# Mutating a helical minibinder against a winged helix-turn-helix regulator

The starting design was a 65-residue minibinder with two helices, and modeling found no reliable way for it to sit on its target, a winged helix-turn-helix transcriptional regulator from Burkholderiales. All structures and binding effects here were computed, and none was tested experimentally.

Target sequence: MARARREIFDVEKALTFQVGVLSNLISRPFYAQMGRYTGMTLNDWRLMLVIACRPGLSQREIIHATGLNKTTVSRSLRVLKKYVRLETHPDDNRKQAVFLTPEGWAKYDESLPALLWRQELLTQALSPEELRQFRKTLTRLIASARHWADMPEEDAKA

Starting binder sequence: MSEELEEVIEYYRLVSRVFERFERKLEKKGPGKWTEFEREMYEMMKKAFRRVKKRYERAVREAAQ

The two are predicted to dock like this:
Amino acid sequence: MARARREIFDVEKALTFQVGVLSNLISRPFYAQMGRYTGMTLNDWRLMLVIACRPGLSQREIIHATGLNKTTVSRSLRVLKKYVRLETHPDDNRKQAVFLTPEGWAKYDESLPALLWRQELLTQALSPEELRQFRKTLTRLIASARHWADMPEEDAKA
Amino acid sequence: MSEELEEVIEYYRLVSRVFERFERKLEKKGPGKWTEFEREMYEMMKKAFRRVKKRYERAVREAAQ
Repeated sequence: MARARREIFDVEKALTFQVGVLSNLISRPFYAQMGRYTGMTLNDWRLMLVIACRPGLSQREIIHATGLNKTTVSRSLRVLKKYVRLETHPDDNRKQAVFLTPEGWAKYDESLPALLWRQELLTQALSPEELRQFRKTLTRLIASARHWADMPEEDAKA
Repeated sequence: MSEELEEVIEYYRLVSRVFERFERKLEKKGPGKWTEFEREMYEMMKKAFRRVKKRYERAVREAAQ
């Protein structure tokens, strides 16, 4: 008879788990309420922010900028139909550039105060020096994680 | 002017414009019609703006020395 003596991974101390916890805590109380107010999901809002910041990105570039997978980005673009418009590139008709419509800009303007408020609320516990170092470290981790995300995916169906 | 000071000034200007626009929308709506969420958001925005303004004033003062 084997007893269930296992090597227990302390997941709560794992960096990847802690980043997930932080992301959930940043998003949950505000986006749940703003979702009802604006009618958008968290991913929808993230796409609108990136498109507003960099109008004319291709879908591939949006995937890269947001870190979201292709399926998620495609779904959000369909949901955001009236807030975004696609233009065919003059040099390549298979390539489409994404822009906000006037309605999309109105939704962006509605959401921007919430973004700024959350930035200040989150960072108020950090000194300016701590925040500067955290941004540098976070940028390096994101760059490292992009290497993983760009690896070929294996489709696995149970 | 240092890149750090420029970033602080630019961020302060952005936050100021966003806060003023939000405040103007609420004033047009009238206080009696504000939702509880909008009232809470306004109070949090005022706190955030105060912090950003303080950070800006400190940076400008230190750059002048």

Each mutant was made from the best binder so far, called the parent sequence, and compared with it.

## Met44→Phe

Looked at Met44→Phe, in the binder's second helix. Predicted call: binding about unchanged. Neither the flexible methionine nor the aromatic ring gave a dependable placement on the target, so there were no contacts to compare. The starting design remained the parent sequence.

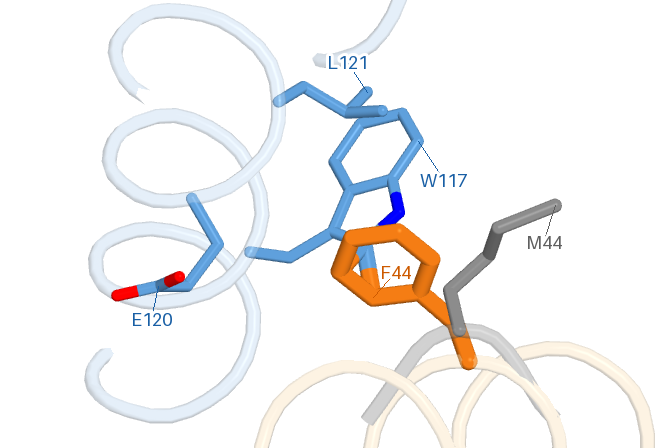
Met44→Phe, with the old side chain in gray, the new one in orange, and target Trp117, Glu120 and Leu121 in blue. The close-ups each come from a single predicted structure, whose polar contacts are dashed; the text counts only contacts that most of the models share.

## Leu14→Ile

The change was Leu14→Ile, in the first helix, and the computed verdict was neutral for binding. Moving the branch point of this hydrophobic side chain left the binder's position unresolved, and the mutation was dropped.

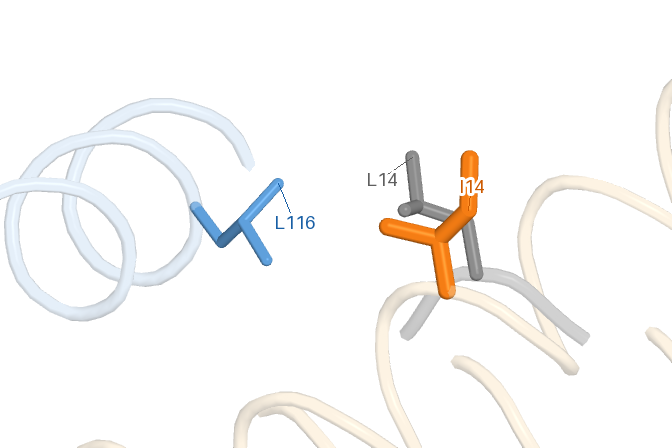
Leu14→Ile, shown with target Leu116.

## Phe37→Leu

With Phe37→Leu, the binder was predicted to bind about equally well. An aliphatic group replaced a ring in the second helix, but the docking stayed uncertain and the parent sequence stood.

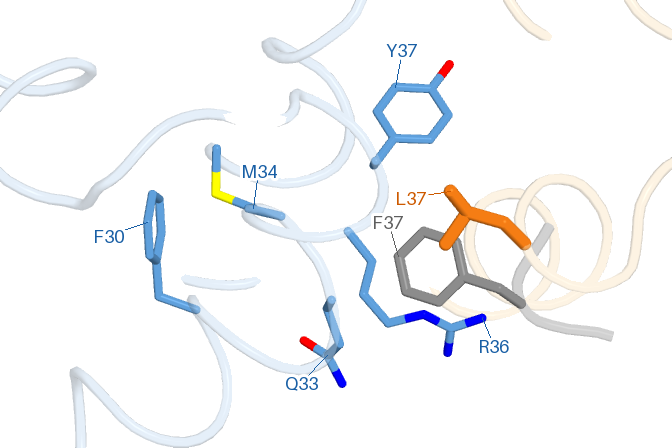
Phe37→Leu, with target Phe30, Gln33, Met34, Arg36 and Tyr37.

## Val52→Ala

Summary for Val52→Ala: no clear shift in predicted binding. The parent had no settled placement, and the smaller alanine in the second helix found no consistent partner on the target. It was not kept.

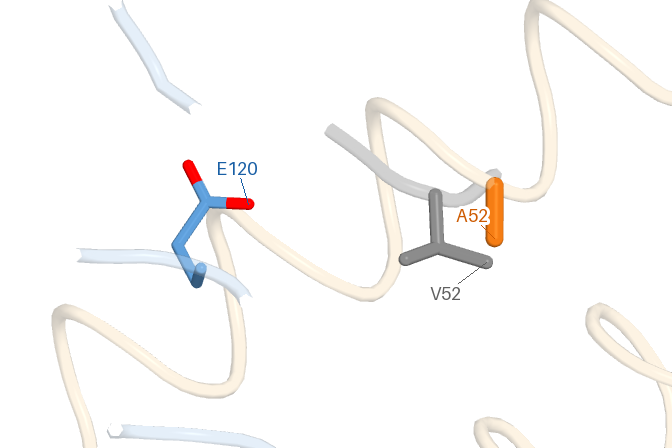
Val52→Ala, shown with target Glu120.

## Arg55→Asn

Looked next at Arg55→Asn. Predicted call: no real effect on binding. Exchanging a long, positive side chain in the second helix for a short, neutral amide left the complex as poorly defined as before. The parent sequence was retained.

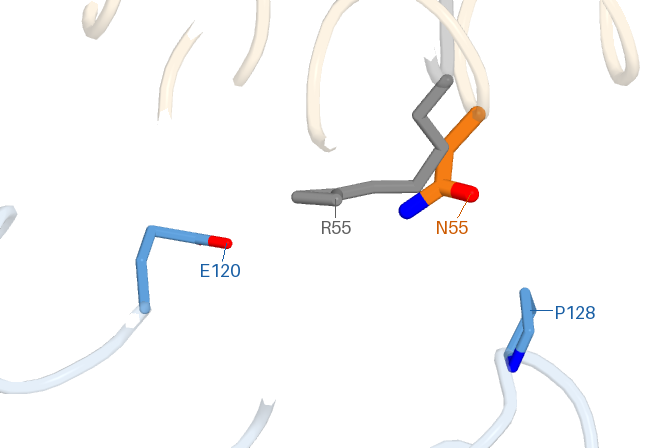
Arg55→Asn, with target Glu120 and Pro128.

## Met44→Lys

For Met44→Lys, the modeled verdict was neutral for binding. Where the parent had offered no trustworthy contacts, the lysine lay against target Trp117, as its long hydrocarbon stem allows. That contact brought no clear advantage, and methionine stayed.

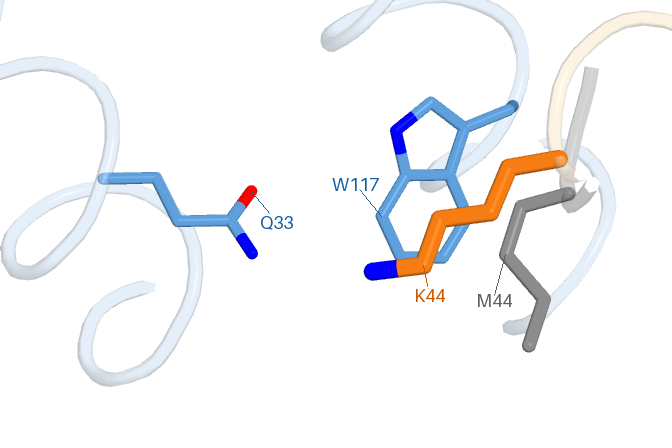
Met44→Lys, with target Gln33 and Trp117.

## Ala48→Val

With Ala48→Val, the binder was expected to bind better. The alanine version had no reliable placement, whereas valine in the second helix nestled against target Leu116, Trp117 and Glu120. Its two extra methyl groups probably reached a largely nonpolar patch and helped seat the helix. This mutant became the parent sequence.

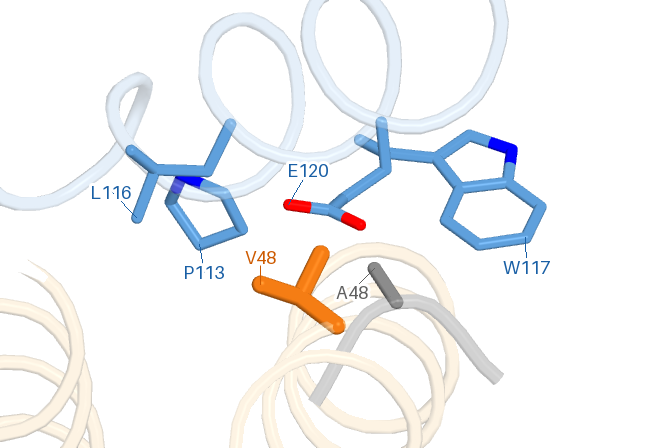
Ala48→Val, with target Pro113, Leu116, Trp117 and Glu120.

## Met44→Phe on the Val48 parent

Summary for Met44→Phe on the new parent: predicted binding went down. Methionine had spanned target Pro113, Ala114 and Trp117, while phenylalanine kept only Trp117. Binder Tyr11 gained packing and a hydrogen bond with target Glu120, and binder Arg51 lost its packing there.

The rigid ring may have followed this surface less well than a flexible chain, a cost that could have been hidden while the binder lacked a defined seat. The mutant was set aside.

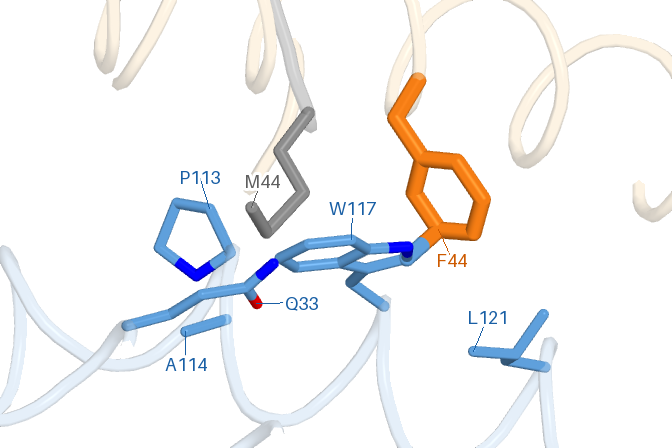
Met44→Phe, with target Gln33, Pro113, Ala114, Trp117 and Leu121.

## Met44→Asp

Looked at Met44→Asp. Predicted call: reduced binding. Aspartate still touched target Pro113 and Trp117 and added a hydrogen bond to target Gln33, but it gave up target Ala114. Binder Arg51 again lost its packing against target Glu120. Stripping water from a charge on this nonpolar patch plausibly cost more than the hydrogen bond returned, and methionine was retained.

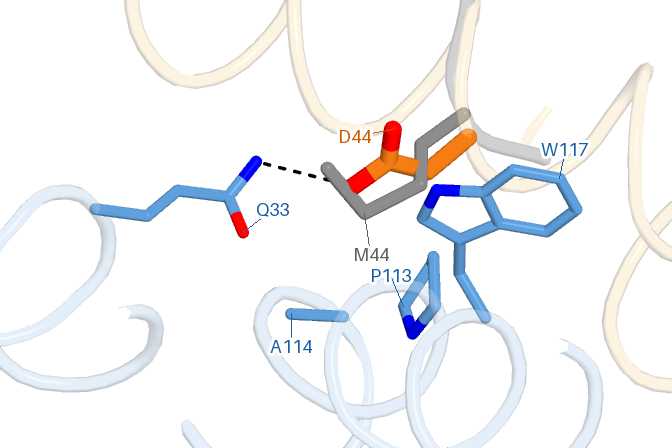
Met44→Asp, with target Gln33, Pro113, Ala114 and Trp117.

## Glu4→Leu

The change was Glu4→Leu, and the computed verdict was strongly stabilizing for binding. Near the start of the first helix, glutamate had formed a salt bridge with target Arg132. Leucine instead rested on target Pro128 and Glu129, while binder Glu3 took up a bridge to that arginine. Binder Phe37 also reached target Thr38, although binder Tyr11 lost its packing on target Leu116 and binder Arg21 its bridge to target Asp109.

The likely benefit was added nonpolar contact, with a neighbor preserving the charge pair. Leu4 was carried forward alongside Val48.

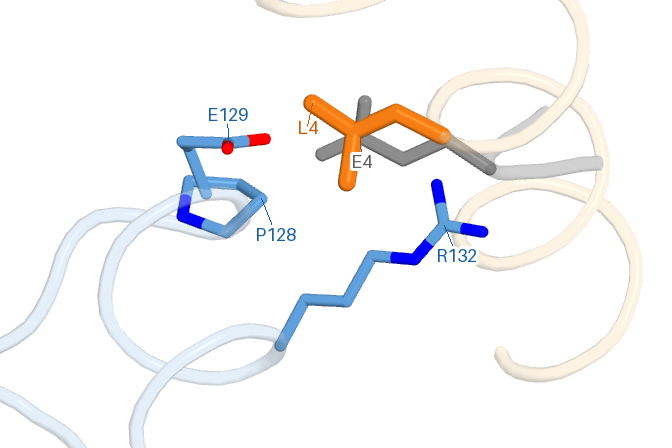
Glu4→Leu, with target Pro128, Glu129 and Arg132.

## Met41→Asn

With Met41→Asn, the binder was predicted to bind far worse. This second-helix methionine had covered target Pro113 and Ala114. Asparagine kept the proline contact and hydrogen-bonded to target Gln33, but no longer reached the alanine.

Nearby, binder Phe37 and Glu40 gained contacts, yet first-helix Leu4, Val18 and Phe22 came away from target Glu129, Leu116 and Glu110, respectively. That pattern suggested that the methionine helped position both helices. The parent sequence stood.

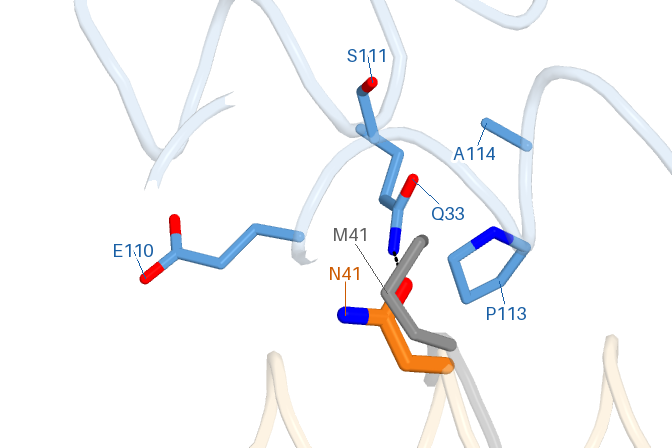
Met41→Asn, with target Gln33, Glu110, Ser111, Pro113 and Ala114.

## Phe37→His/Arg55→Ile

Summary for Phe37→His/Arg55→Ile: predicted binding fell steeply. Phenylalanine had lain across target Met34, Tyr37, Thr38 and Glu110, and the smaller, more polar histidine held only Glu110. Arginine had formed a salt bridge with target Glu120 and leaned on target Pro128, while isoleucine merely grazed both.

Binder Tyr11 and Arg51 made new polar contacts with target Glu120, but binder Glu36 lost target Arg36 and Tyr37, and binder Phe22 lost target Glu110. Either mutation could have driven the decline, and neither was kept.

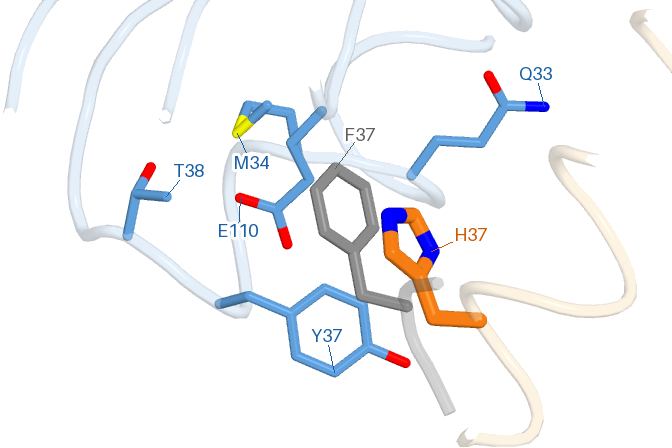
Phe37→His, with target Gln33, Met34, Tyr37, Thr38 and Glu110.

## Val18→Asp/Glu36→His

Looked at Val18→Asp/Glu36→His. Predicted call: greatly reduced binding. In the parent, first-helix Val18 sat against target Leu112 and Leu116, while second-helix Glu36 formed a salt bridge with target Arg36 and touched target Tyr37. The mutant could no longer be placed reliably. A charge facing two leucines and the removal of an ion pair were both plausible causes, but their shares could not be separated. Both mutations were discarded.

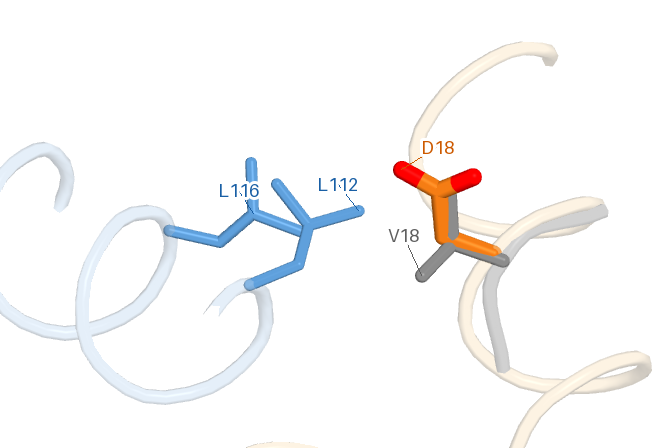
Val18→Asp, with target Leu112 and Leu116.

## Tyr11→Trp

For Tyr11→Trp, the modeled verdict was strongly destabilizing for binding. The first-helix tyrosine had only brushed target Leu116 and Glu120. Tryptophan pressed against target Leu116 and Gln119 and hydrogen-bonded to target Glu120. Binder Arg21 regained its bridge to target Asp109, and binder Val52 replaced Arg51 in packing against target Glu120.

These apparently richer contacts did not explain the large loss. Tyrosine stayed.

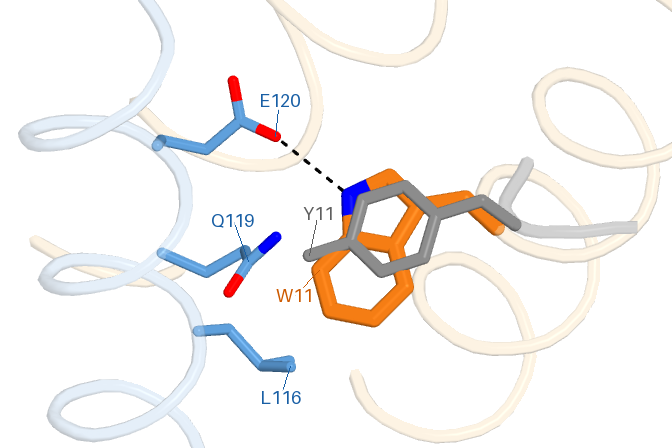
Tyr11→Trp, with target Leu116, Gln119 and Glu120.

## Val8→Ile/Leu14→Phe

With Val8→Ile/Leu14→Phe, the binder was expected to bind better. Neither of the original first-helix residues had made a lasting contact with the target. Isoleucine now reached target Pro128, phenylalanine skimmed target Leu116, and binder Glu38 came against target Glu110.

Modestly larger hydrophobic groups may have extended the interface, although neither mutation was tried alone and the credit belonged to the pair. Both entered the parent sequence.

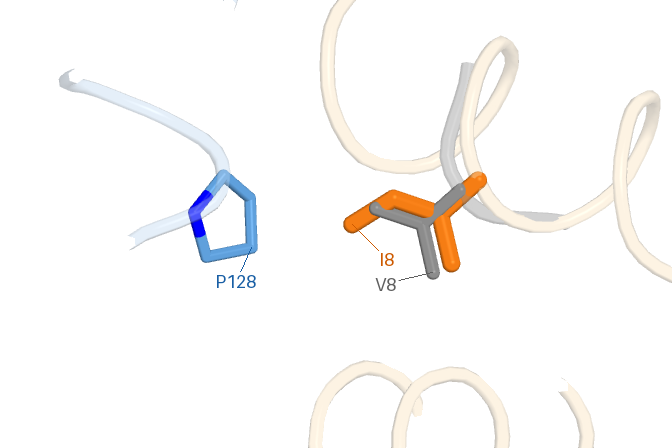
Val8→Ile, shown with target Pro128.

## Met41→Asn/Met44→Phe

Summary for Met41→Asn/Met44→Phe: predicted binding moved downward. Asn41 kept target Pro113 but traded target Ala114 for hydrogen bonds to target Gln33 and the backbone of target Glu110. Met44 had touched target Gln33, Pro113, Ala114 and Trp117, and Phe44 held only the last two.

Binder Phe14, Phe37 and Glu40 gained contacts, while binder Glu36 lost its bridge to target Arg36 and binder Arg51 its packing on target Glu120. The new hydrogen bonds seemed a poor exchange for the methionines' nonpolar coverage, and the pair was dropped.

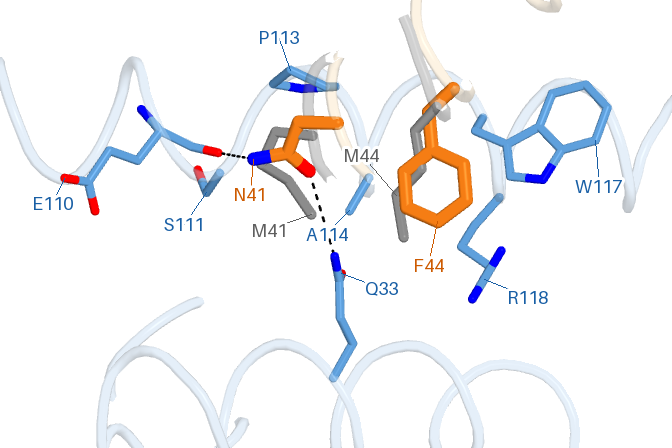
Met41→Asn/Met44→Phe, with target residues including Gln33, Glu110, Pro113, Ala114 and Trp117.

## Met41→Asn on the Ile8/Phe14 parent

Looked at Met41→Asn alone. Predicted call: sharply reduced binding. Asparagine again kept target Pro113 and lost target Ala114, this time bonding to the backbone of target Glu110. Despite gains by binder Phe14, Phe37 and Glu40, binder Phe22 and Glu38 left target Glu110, and binder Met44 left target Pro113.

A short polar group therefore appeared unsuited to this site, and it was rejected. The contacts did not establish why it fared worse alone than with Phe44.

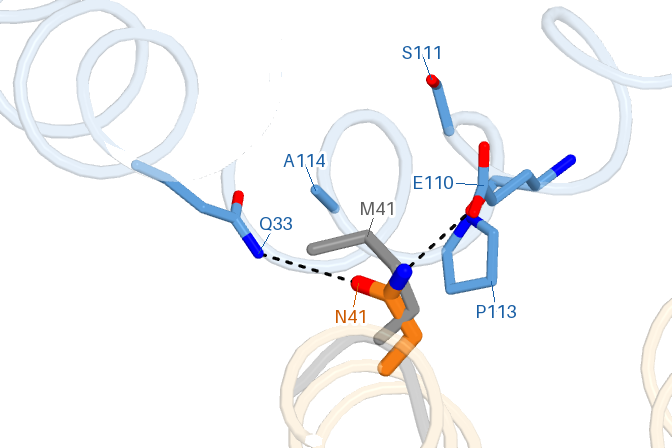
Met41→Asn, shown with target Gln33, Glu110, Ser111, Pro113 and Ala114.

## Met44→Phe on the Ile8/Phe14 parent

The change was Met44→Phe alone, and the computed verdict was destabilizing for binding. Phenylalanine touched target Gln33, Pro113, Ala114 and Trp117, just as methionine had, and the only loss was binder Glu38 against target Glu110. The contacts thus explained little, though a ring might meet the same neighbors with a poorer fit. Methionine was kept.

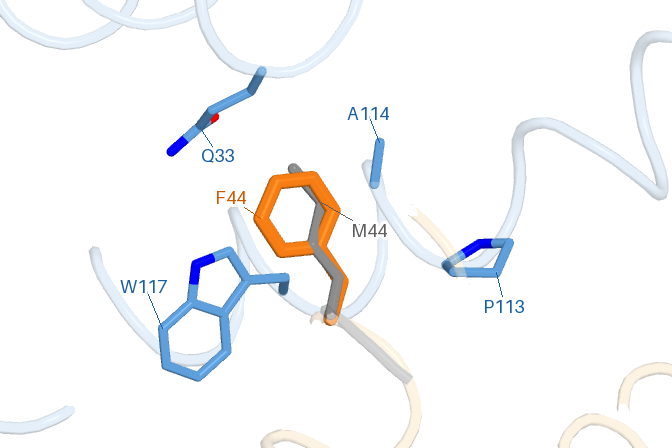
Met44→Phe, with target Gln33, Pro113, Ala114 and Trp117.

## Lys47→Glu

With Lys47→Glu, the binder was predicted to bind about equally well. Both side chains lay against target Trp117 from the second helix, suggesting that the hydrocarbon stem mattered more than the sign of the charge. Binder Arg51 lost its packing on target Glu120 without a clear penalty, so that loss alone was unlikely to explain earlier declines. The parent sequence was unchanged.

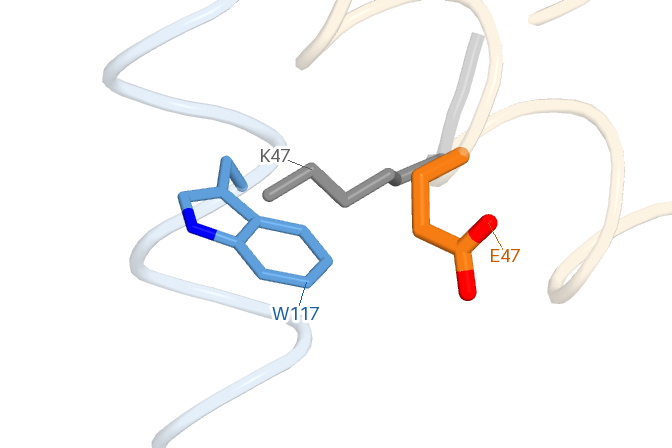
Lys47→Glu, shown with target Trp117.

## The resulting design

The best design was the Val8→Ile/Leu14→Phe mutant, which also carried Glu4→Leu and Ala48→Val. It had a confidently modeled interface and was predicted to bind far better than the starting design.

Final binder sequence: MSELLEEIIEYYRFVSRVFERFERKLEKKGPGKWTEFEREMYEMMKKVFRRVKKRYERAVREAAQ

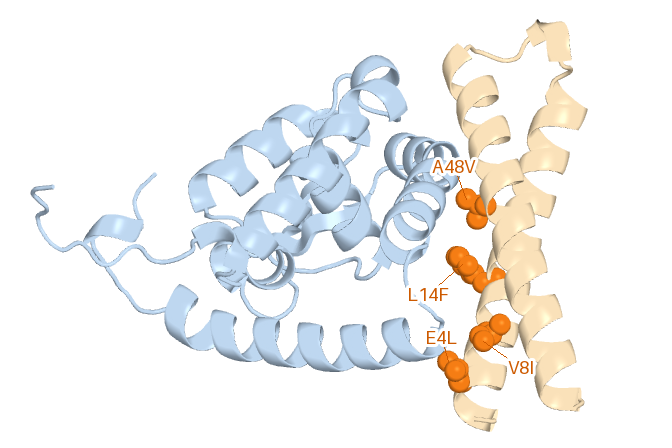
The whole final complex, with the target in pale blue, the binder in pale orange and the side chains that differ from the start as orange spheres.

## What this target wants from a binder

The predictions favored hydrophobic coverage of the target helix bearing Leu112, Pro113, Ala114, Leu116 and Trp117. The binder supplied it with compact valines at 18 and 48, flexible methionines at 41, 44 and 45, and Phe22. On one side, the ring of binder Phe37 covered target Met34, Tyr37 and Thr38. On the other, aliphatic binder Leu4 and Ile8 extended the packing to target Pro128.

Complementary charges bordered this patch in the favored model. Binder Glu3 and Glu7 paired with target Arg132, binder Arg21 with target Asp109, binder Glu36 with target Arg36, and binder Arg55 with target Glu120, while binder Arg51 hydrogen-bonded to target Gln124. Their individual worth in this interface was not isolated, and binder position 47 accepted either charge.

The predictions disfavored asparagine at binder position 41, tryptophan at 11 and, once the binder was seated, aspartate or phenylalanine at 44. Phe37→His/Arg55→Ile and Val18→Asp/Glu36→His were strongly disfavored as pairs. Overall, the models favored modest additions of nonpolar surface that preserved the central methionines, and new hydrogen bonds did not make up for replacing them.